User: What does the starting design look like, and how does it sit? It is a nanobody against the ribosome assembly RNA-binding protein YhbY from Desulfobacterales.

Target: MEKLKGFEKKYLRGLAHGRKPLVLIGQKGVTPALFKAIDAALDTHELIKIKFNDFKEKDQKAAACDDIETQTGAVLVGTIGHMAIFYRPQADPDRRKIIIPGRPAKKNLSNI

Starting nanobody: QVQLQESGGGLVQAGGSLRLSCVASGRTFNVVIMVWFRQAPGKERKFVAAIGIVRTNYAESVKGRFTISRDNAKNTVHLQMNSLKPEDTAVYYCHSFLPKEMRDYWGKGTQVTVSS

In silico complex, binder last:
Amino acid sequence: MEKLKGFEKKYLRGLAHGRKPLVLIGQKGVTPALFKAIDAALDTHELIKIKFNDFKEKDQKAAACDDIETQTGAVLVGTIGHMAIFYRPQADPDRRKIIIPGRPAKKNLSNI
Amino acid sequence: QVQLQESGGGLVQAGGSLRLSCVASGRTFNVVIMVWFRQAPGKERKFVAAIGIVRTNYAESVKGRFTISRDNAKNTVHLQMNSLKPEDTAVYYCHSFLPKEMRDYWGKGTQVTVSS
Repeated sequence: MEKLKGFEKKYLRGLAHGRKPLVLIGQKGVTPALFKAIDAALDTHELIKIKFNDFKEKDQKAAACDDIETQTGAVLVGTIGHMAIFYRPQADPDRRKIIIPGRPAKKNLSNI
Repeated sequence: QVQLQESGGGLVQAGGSLRLSCVASGRTFNVVIMVWFRQAPGKERKFVAAIGIVRTNYAESVKGRFTISRDNAKNTVHLQMNSLKPEDTAVYYCHSFLPKEMRDYWGKGTQVTVSS
């Protein structure tokens, strides 16, 4: 089971519902400094909201989300209004905070 | 697809040093986070160190002795292991987790043996 399923993304969006946005993206878009902030926030929280300020075009938001996925390795799990929700589990399985139902939290790291 | 290959393992006396390398090939532009794990005989695979875009993380047992570094031009990650102890003896595995695919990629491992 390699890819997040729709119900798993729905679960993660639910967990994110009450969370405050941790990163704000302004007119400059996704700068190198912003990628560093996103990386640090994901390392700490695994599931974050990012608020798009002053983005007027839907395709600009979509391009920024693609760039974030590519540059940070995070997965976009949904958008709500001017917010996007990103998920990236901890590299150390023993430090993972979010448990997706039906997926092992700390078990077996072999893919073969 | 991503392929990972470790090298640099061997036999070393306690207190000595080794430098491990992990070369990534294939669709490596998706490889953002690289991780070292180790597995001693009969034990579970354990986290050693990770390197992402800006941050490194270490298991407590190796802090101050091991340093993870990255050469993006060569798609290579290194693990410099100093002040080695017999309890560092293990097969060391290079790992990459691609969150978008939710898929782990593992190398075949390289043996490190630390004699007392």

Expert: Structures and outcomes here are all computed, with binding judged from modelled interfaces rather than measured. Numbering is sequential along each chain, not an antibody scheme.

The binder's CDR2 lies along a target helix, with Val54 against target Lys36 and Asp39, and Arg55 in a salt bridge with target Asp43. Binder Val32 and Ile53 meet another helix at Thr72. In CDR3, Lys100 pairs with target Glu69, and Met102 rests on target Lys3 and Leu4. Framework aromatics cover the target's Asp92, Pro93 and Leu109.

User: What happens with Y58L+K100R?

Expert: Predicted binding is essentially unchanged, so the start remains the working design. In CDR2, Tyr58 only grazes target Arg95, and leucine finds no steady partner. In CDR3, arginine trades the salt bridge with target Glu69 for one with Asp66, plausibly an even exchange.

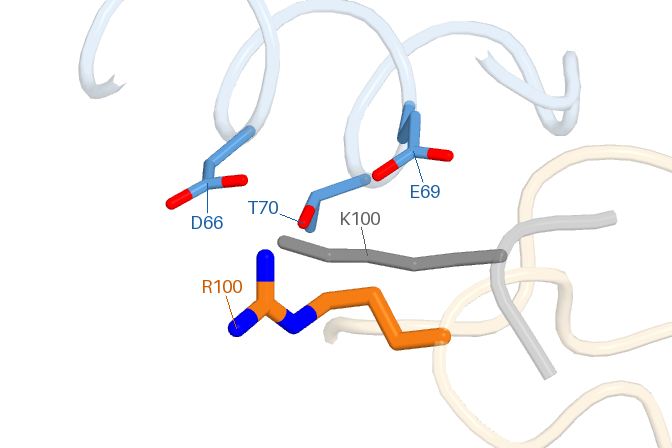
K100R near target Asp66, Glu69 and Thr70, with the old side chain gray, the new one orange and target residues blue. Each close-up shows one of several predicted models, with close polar atoms joined by dashes; the text follows the consensus of the predictions, so the two can differ.

User: How does D104H fare?

Expert: It ranks lower and is dropped. Asp104, in CDR3, has no steady target contact, yet with histidine the binder has no reliably modelled placement. The contacts do not explain this.

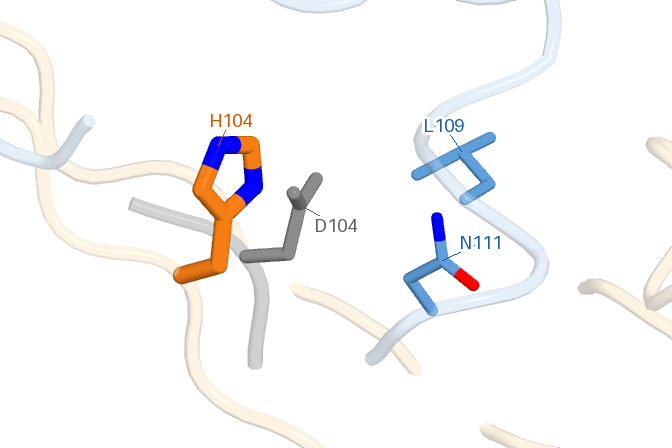
D104H with target Leu109 and Asn111.

User: And Y58F+D104E?

Expert: This candidate ranks about level and is not kept. Phe58 gives up tyrosine's faint touch on target Arg95. The longer Glu104 lies against target Met1, hydrogen-bonds to its backbone and forms a salt bridge with target Lys107, but the new contacts bring no net predicted gain.

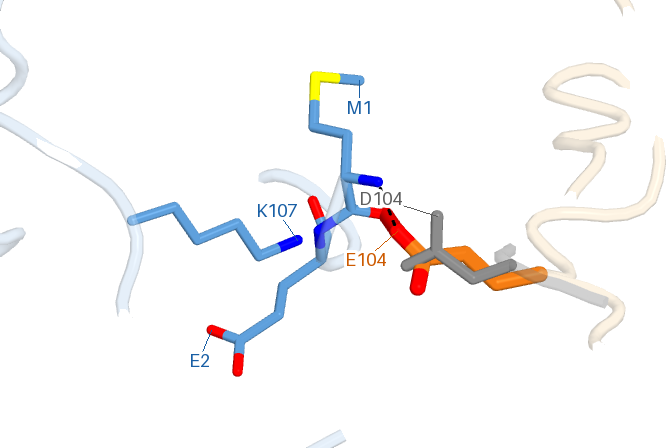
D104E with target Met1, Glu2 and Lys107.

User: What about G52S+I53L, in CDR2?

Expert: The pair is expected to enhance affinity greatly, and it becomes the working design. Gly52 has no steady contact, whereas serine's hydroxyl hydrogen-bonds to target Asp39. Leu53 keeps isoleucine's contact with target Gln71 but leaves Thr72. The pose shifts, bringing binder Val54 against target Phe35 and framework Arg45 into a salt bridge with target Asp94. The new hydrogen bond may anchor the loop, though neither change is tried alone here.

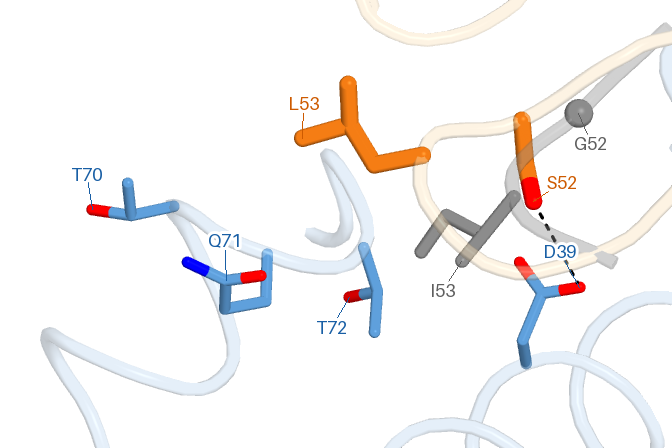
G52S+I53L with target Asp39, Thr70, Gln71 and Thr72.

User: What does V54S do in the same loop?

Expert: Predicted binding is improved, and the change is carried forward. Valine offers only nonpolar contact to target Phe35, Lys36 and Asp39. Serine stays against Lys36 and hydrogen-bonds to Asp39 through both side chain and backbone, so a small donor seems to suit this carboxylate better. The pose moves again, parting binder Arg45 from target Asp94 and setting binder Val35 against target Ala91.

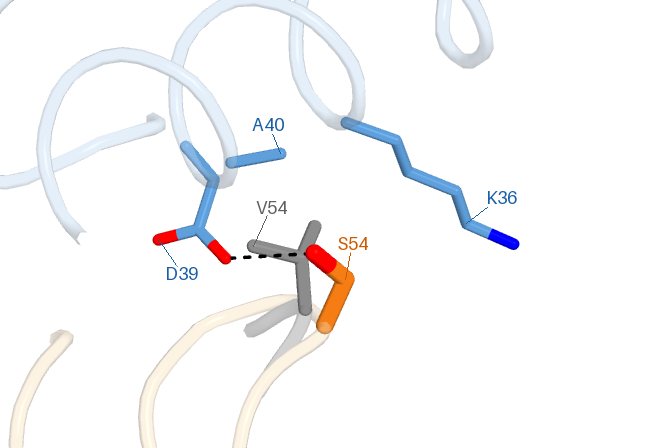
V54S with target Lys36, Asp39 and Ala40.

User: How does N30G+P99A+D104H compare?

Expert: The calculation favors it, making it the new working design. In CDR1, position 30 stays at the fringe, near target Thr70. In CDR3, Pro99 touches target Gly73, while the smaller alanine settles against Ala74 and Val75. Asp104 only skims target Met1, whereas histidine rests on target Leu109. Binder Leu53 also gains a backbone hydrogen bond to target Asp39.

No single change can claim the credit. Since D104H alone ranks lower in the starting design, its effect may depend on its surroundings, or its companions may outweigh it.

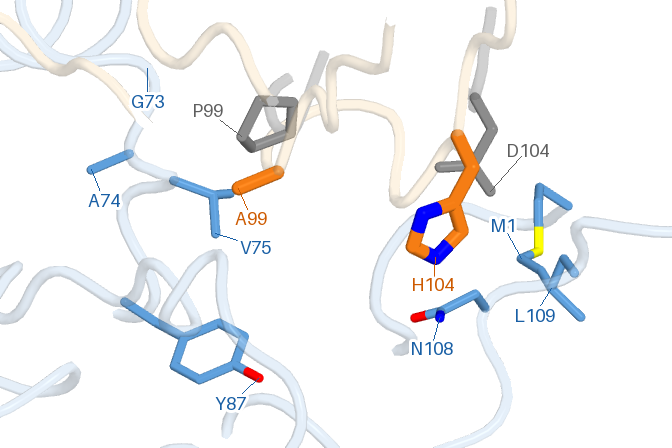
P99A and D104H with target Met1, Gly73, Ala74, Val75 and Leu109.

User: What comes of R103K?

Expert: It is expected neither to help nor to hurt, and arginine stays. This CDR3 residue just brushes target Met1, and lysine keeps the charge without any steady contact, so little seems to be at stake.

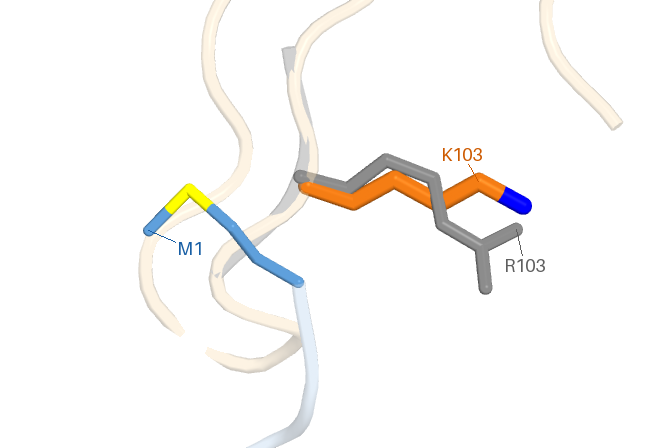
R103K with target Met1.

User: And L53I, restoring the original residue?

Expert: The ranking hardly moves, and leucine is retained. In the current pose, both side chains nestle against target Phe35, Lys36 and Asp39 and keep the backbone hydrogen bond to Asp39, with isoleucine also reaching target Thr72. Either branched hydrophobe appears to fit. This hints that Ser52 matters more in the earlier pair, although the background now differs.

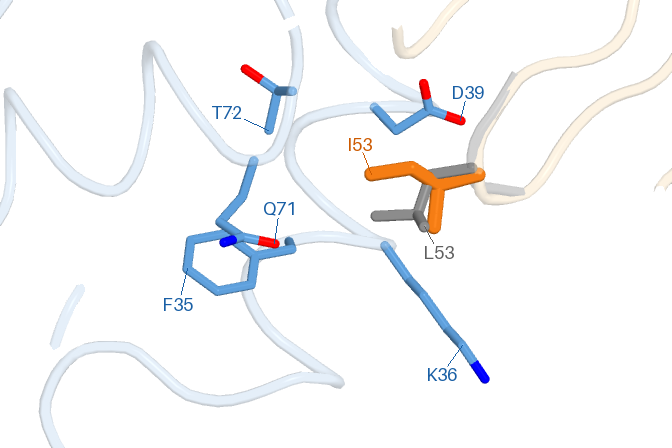
L53I with target Phe35, Lys36, Asp39, Gln71 and Thr72.

User: What about K100R by itself?

Expert: Predicted binding stays about the same, so Lys100 remains. Arginine preserves lysine's salt bridge with target Glu69 and adds one with Asp66. Exposed ion pairs compete with water, which may be why the addition earns nothing.

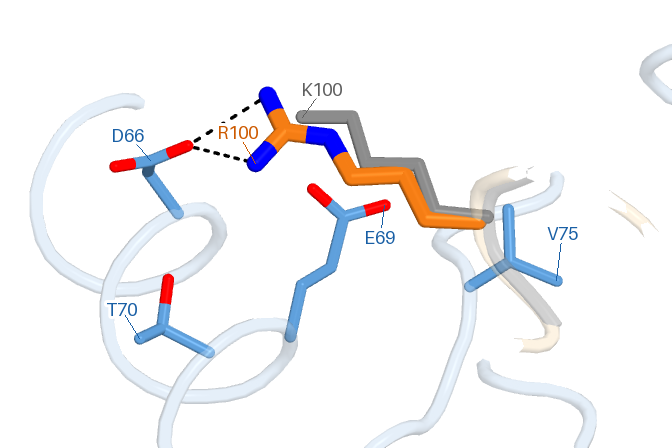
K100R with target Asp66, Glu69, Thr70 and Val75.

User: How does V32A+S54P+R103S do?

Expert: It is strongly disfavored by the calculation and set aside. In CDR1, Ala32 keeps valine's contact with target Thr72 but loses Gly73. Ser103 has no steady partner, giving up little. Pro54 still touches target Lys36, but serine's hydrogen bonds to Lys36 and Asp39 vanish, and binder Leu53 also lets go of both. Proline has neither a hydroxyl nor a backbone NH, making it the likeliest cause, though it is not isolated.

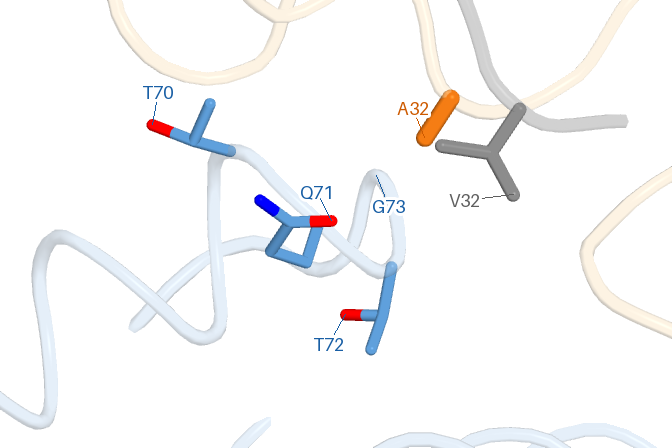
V32A with target Thr70, Gln71, Thr72 and Gly73.

User: And S52D+S54P+R55K, all in CDR2?

Expert: This is expected to reduce affinity sharply, and the working design stands. No dependable pose emerges, so any explanation rests on the old contacts. Asp52 would put a negative charge where serine bonds to target Asp39, and Pro54 would remove further donors to it. Lys55 keeps its charge but may not reproduce arginine's bonds to target Asp43 and Thr44.

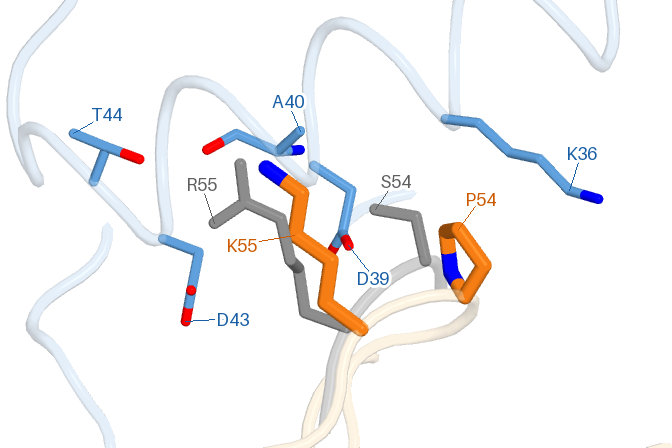
S54P and R55K laid onto the working design's pose, with target Lys36, Asp39, Ala40, Asp43 and Thr44.

User: Where does R55H+M102Y land?

Expert: It ranks lower and is not adopted. His55 stays against target Ala40 and Asp43 and hydrogen-bonds to Asp39, but loses arginine's salt bridge with Asp43 and bond to Thr44. In CDR3, Met102 touches the target's Lys3, Leu4 and Arg103, while the bulkier tyrosine meets Glu2, Lys3 and Val75 instead. Either change could account for the drop.

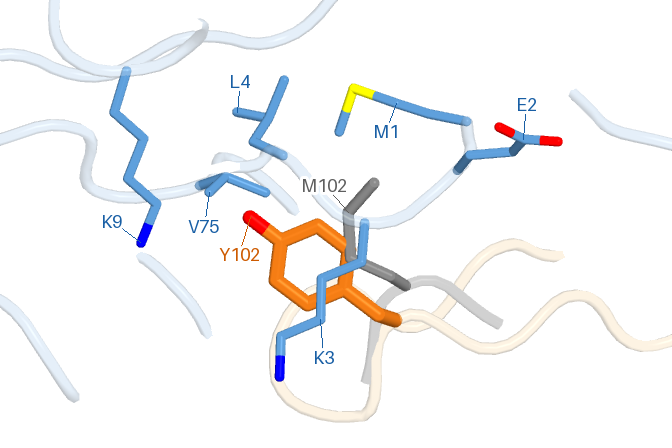
M102Y with target Met1, Glu2, Lys3, Leu4, Lys9 and Val75.

User: What does M102L do?

Expert: The change is expected to hurt, so methionine stays. Leucine holds on to target Lys3 but loses the target's Leu4 and Arg103. Binder Val32 also leaves target Gly73, and binder Phe37 leaves target Pro93. Methionine's long, flexible chain probably reaches where branched leucine and rigid tyrosine cannot.

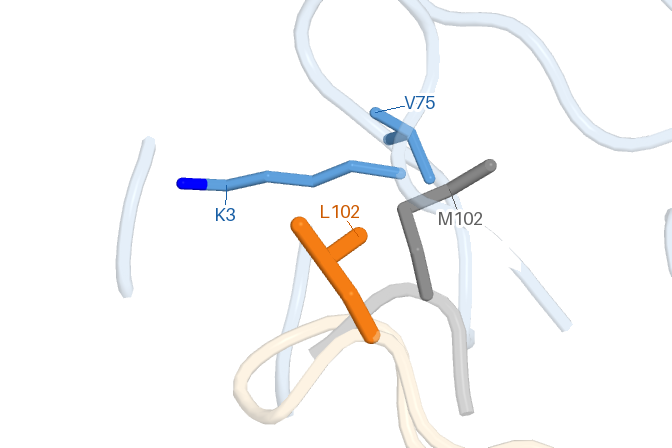
M102L with target Lys3 and Val75.

User: And F97Y, near the start of CDR3?

Expert: Predicted binding is reduced, and phenylalanine is kept. Its ring lies against target Pro89, whereas tyrosine contacts target Met1 instead. Binder Phe37 loses target Pro93, and binder Leu53 loses its backbone bond to target Asp39. The added hydroxyl may fit poorly beside Pro89 and unsettle the wider interface.

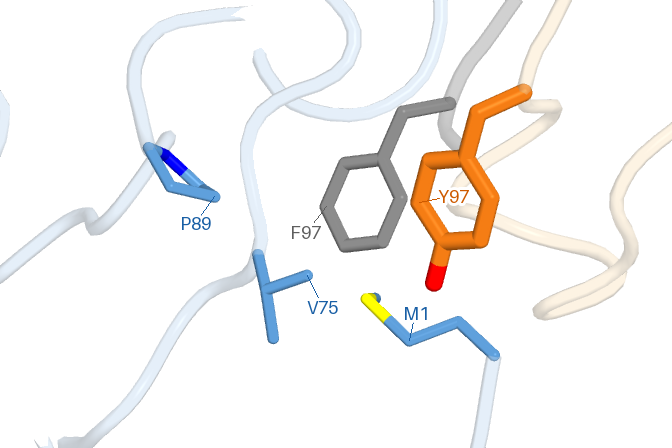
F97Y with target Met1, Val75 and Pro89.

User: How about R55L+N57F+H104N?

Expert: The calculation disfavors this candidate, and it goes no further. In CDR2, Leu55 and Phe57 both touch target Asp43, but arginine's salt bridge to it and bond to Thr44 are gone, as are asparagine's hydrogen bonds to target Asp43 and Arg95. Asn104 keeps histidine's contact with target Leu109 and adds a backbone bond to Asn111. Nonpolar groups around a carboxylate plausibly cost more than that returns.

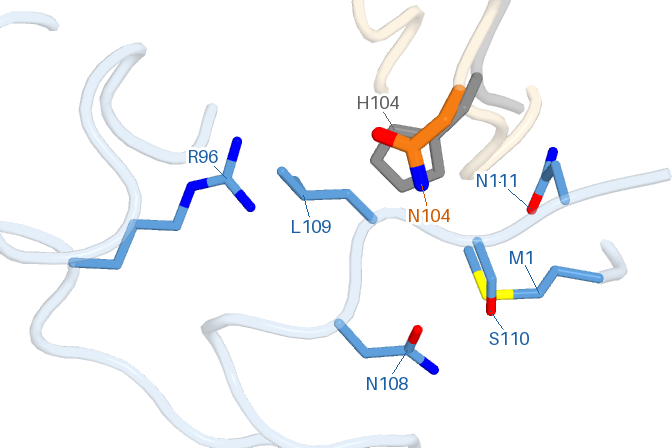
H104N with target Met1, Arg96, Asn108, Leu109, Ser110 and Asn111.

User: What happens with I33Y+L53K+H104Q?

Expert: It ranks far lower and is discarded. The model cannot place the binder with confidence, so the new contacts are unknown. Tyr33 might crowd target Arg88, where CDR1's isoleucine rests. Lys53 would bring charge to leucine's site beside target Phe35 and Lys36, and Gln104 removes the ring lying on target Leu109. These effects cannot be separated.

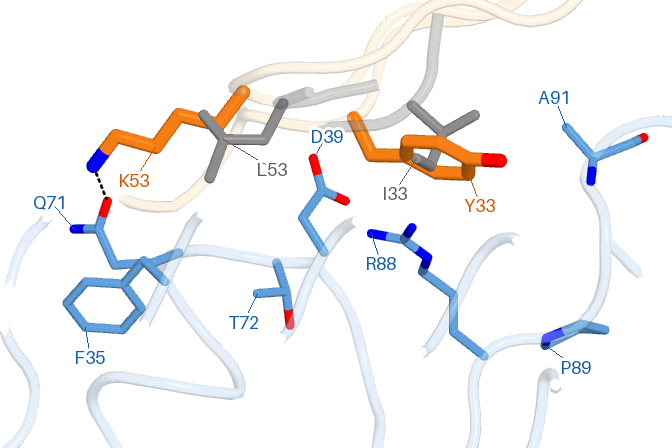
I33Y and L53K with target Phe35, Asp39, Gln71, Thr72, Arg88, Pro89 and Ala91.

User: Which design comes out best overall?

Expert: The one carrying N30G+G52S+I53L+V54S+P99A+D104H. It ranks far higher than the start, and its interface is predicted with confidence.

Final nanobody: QVQLQESGGGLVQAGGSLRLSCVASGRTFGVVIMVWFRQAPGKERKFVAAISLSRTNYAESVKGRFTISRDNAKNTVHLQMNSLKPEDTAVYYCHSFLAKEMRHYWGKGTQVTVSS

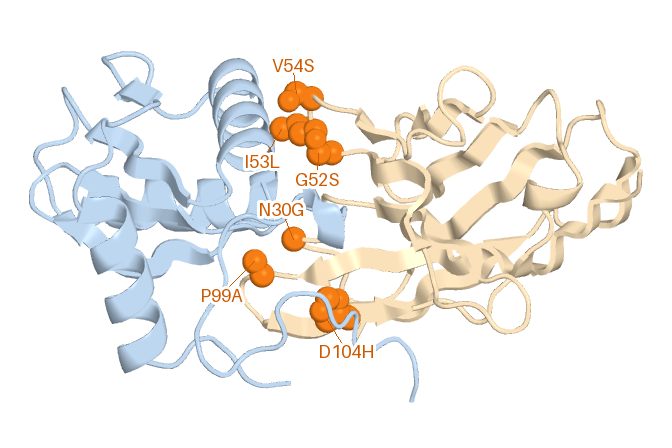
The final complex, with the target pale blue, the binder pale orange and side chains that differ from the start as orange spheres.

User: So what does this target want from a binder?

Expert: The predictions chiefly favor a CDR2 that supplies hydrogen bonds to the helix bearing target Asp39 and Asp43. That means small donors at binder positions 52 and 54, leucine or isoleucine at 53 against target Phe35, and Arg55 and Asn57 facing Asp43.

In CDR3, they favor Phe97 against target Pro89 and flexible Met102 against target Lys3 and Leu4. Lysine and arginine serve equally at 100, beside target Glu69. Ala99 and His104 are supported only as part of a combination. Binder Val32, Ile33, Val35, Phe37 and Phe47 provide surrounding nonpolar contact, while the conservative swaps at 58 and 103 appear to matter little.

The calculations argue against tyrosine at 97 and leucine at 102. With less certainty, because the changes come in groups, they also disfavor proline at 54, charge at 52 or 53, and removing the polar partners of target Asp43. Extra salt bridges at the margins bring no predicted gain in these candidates.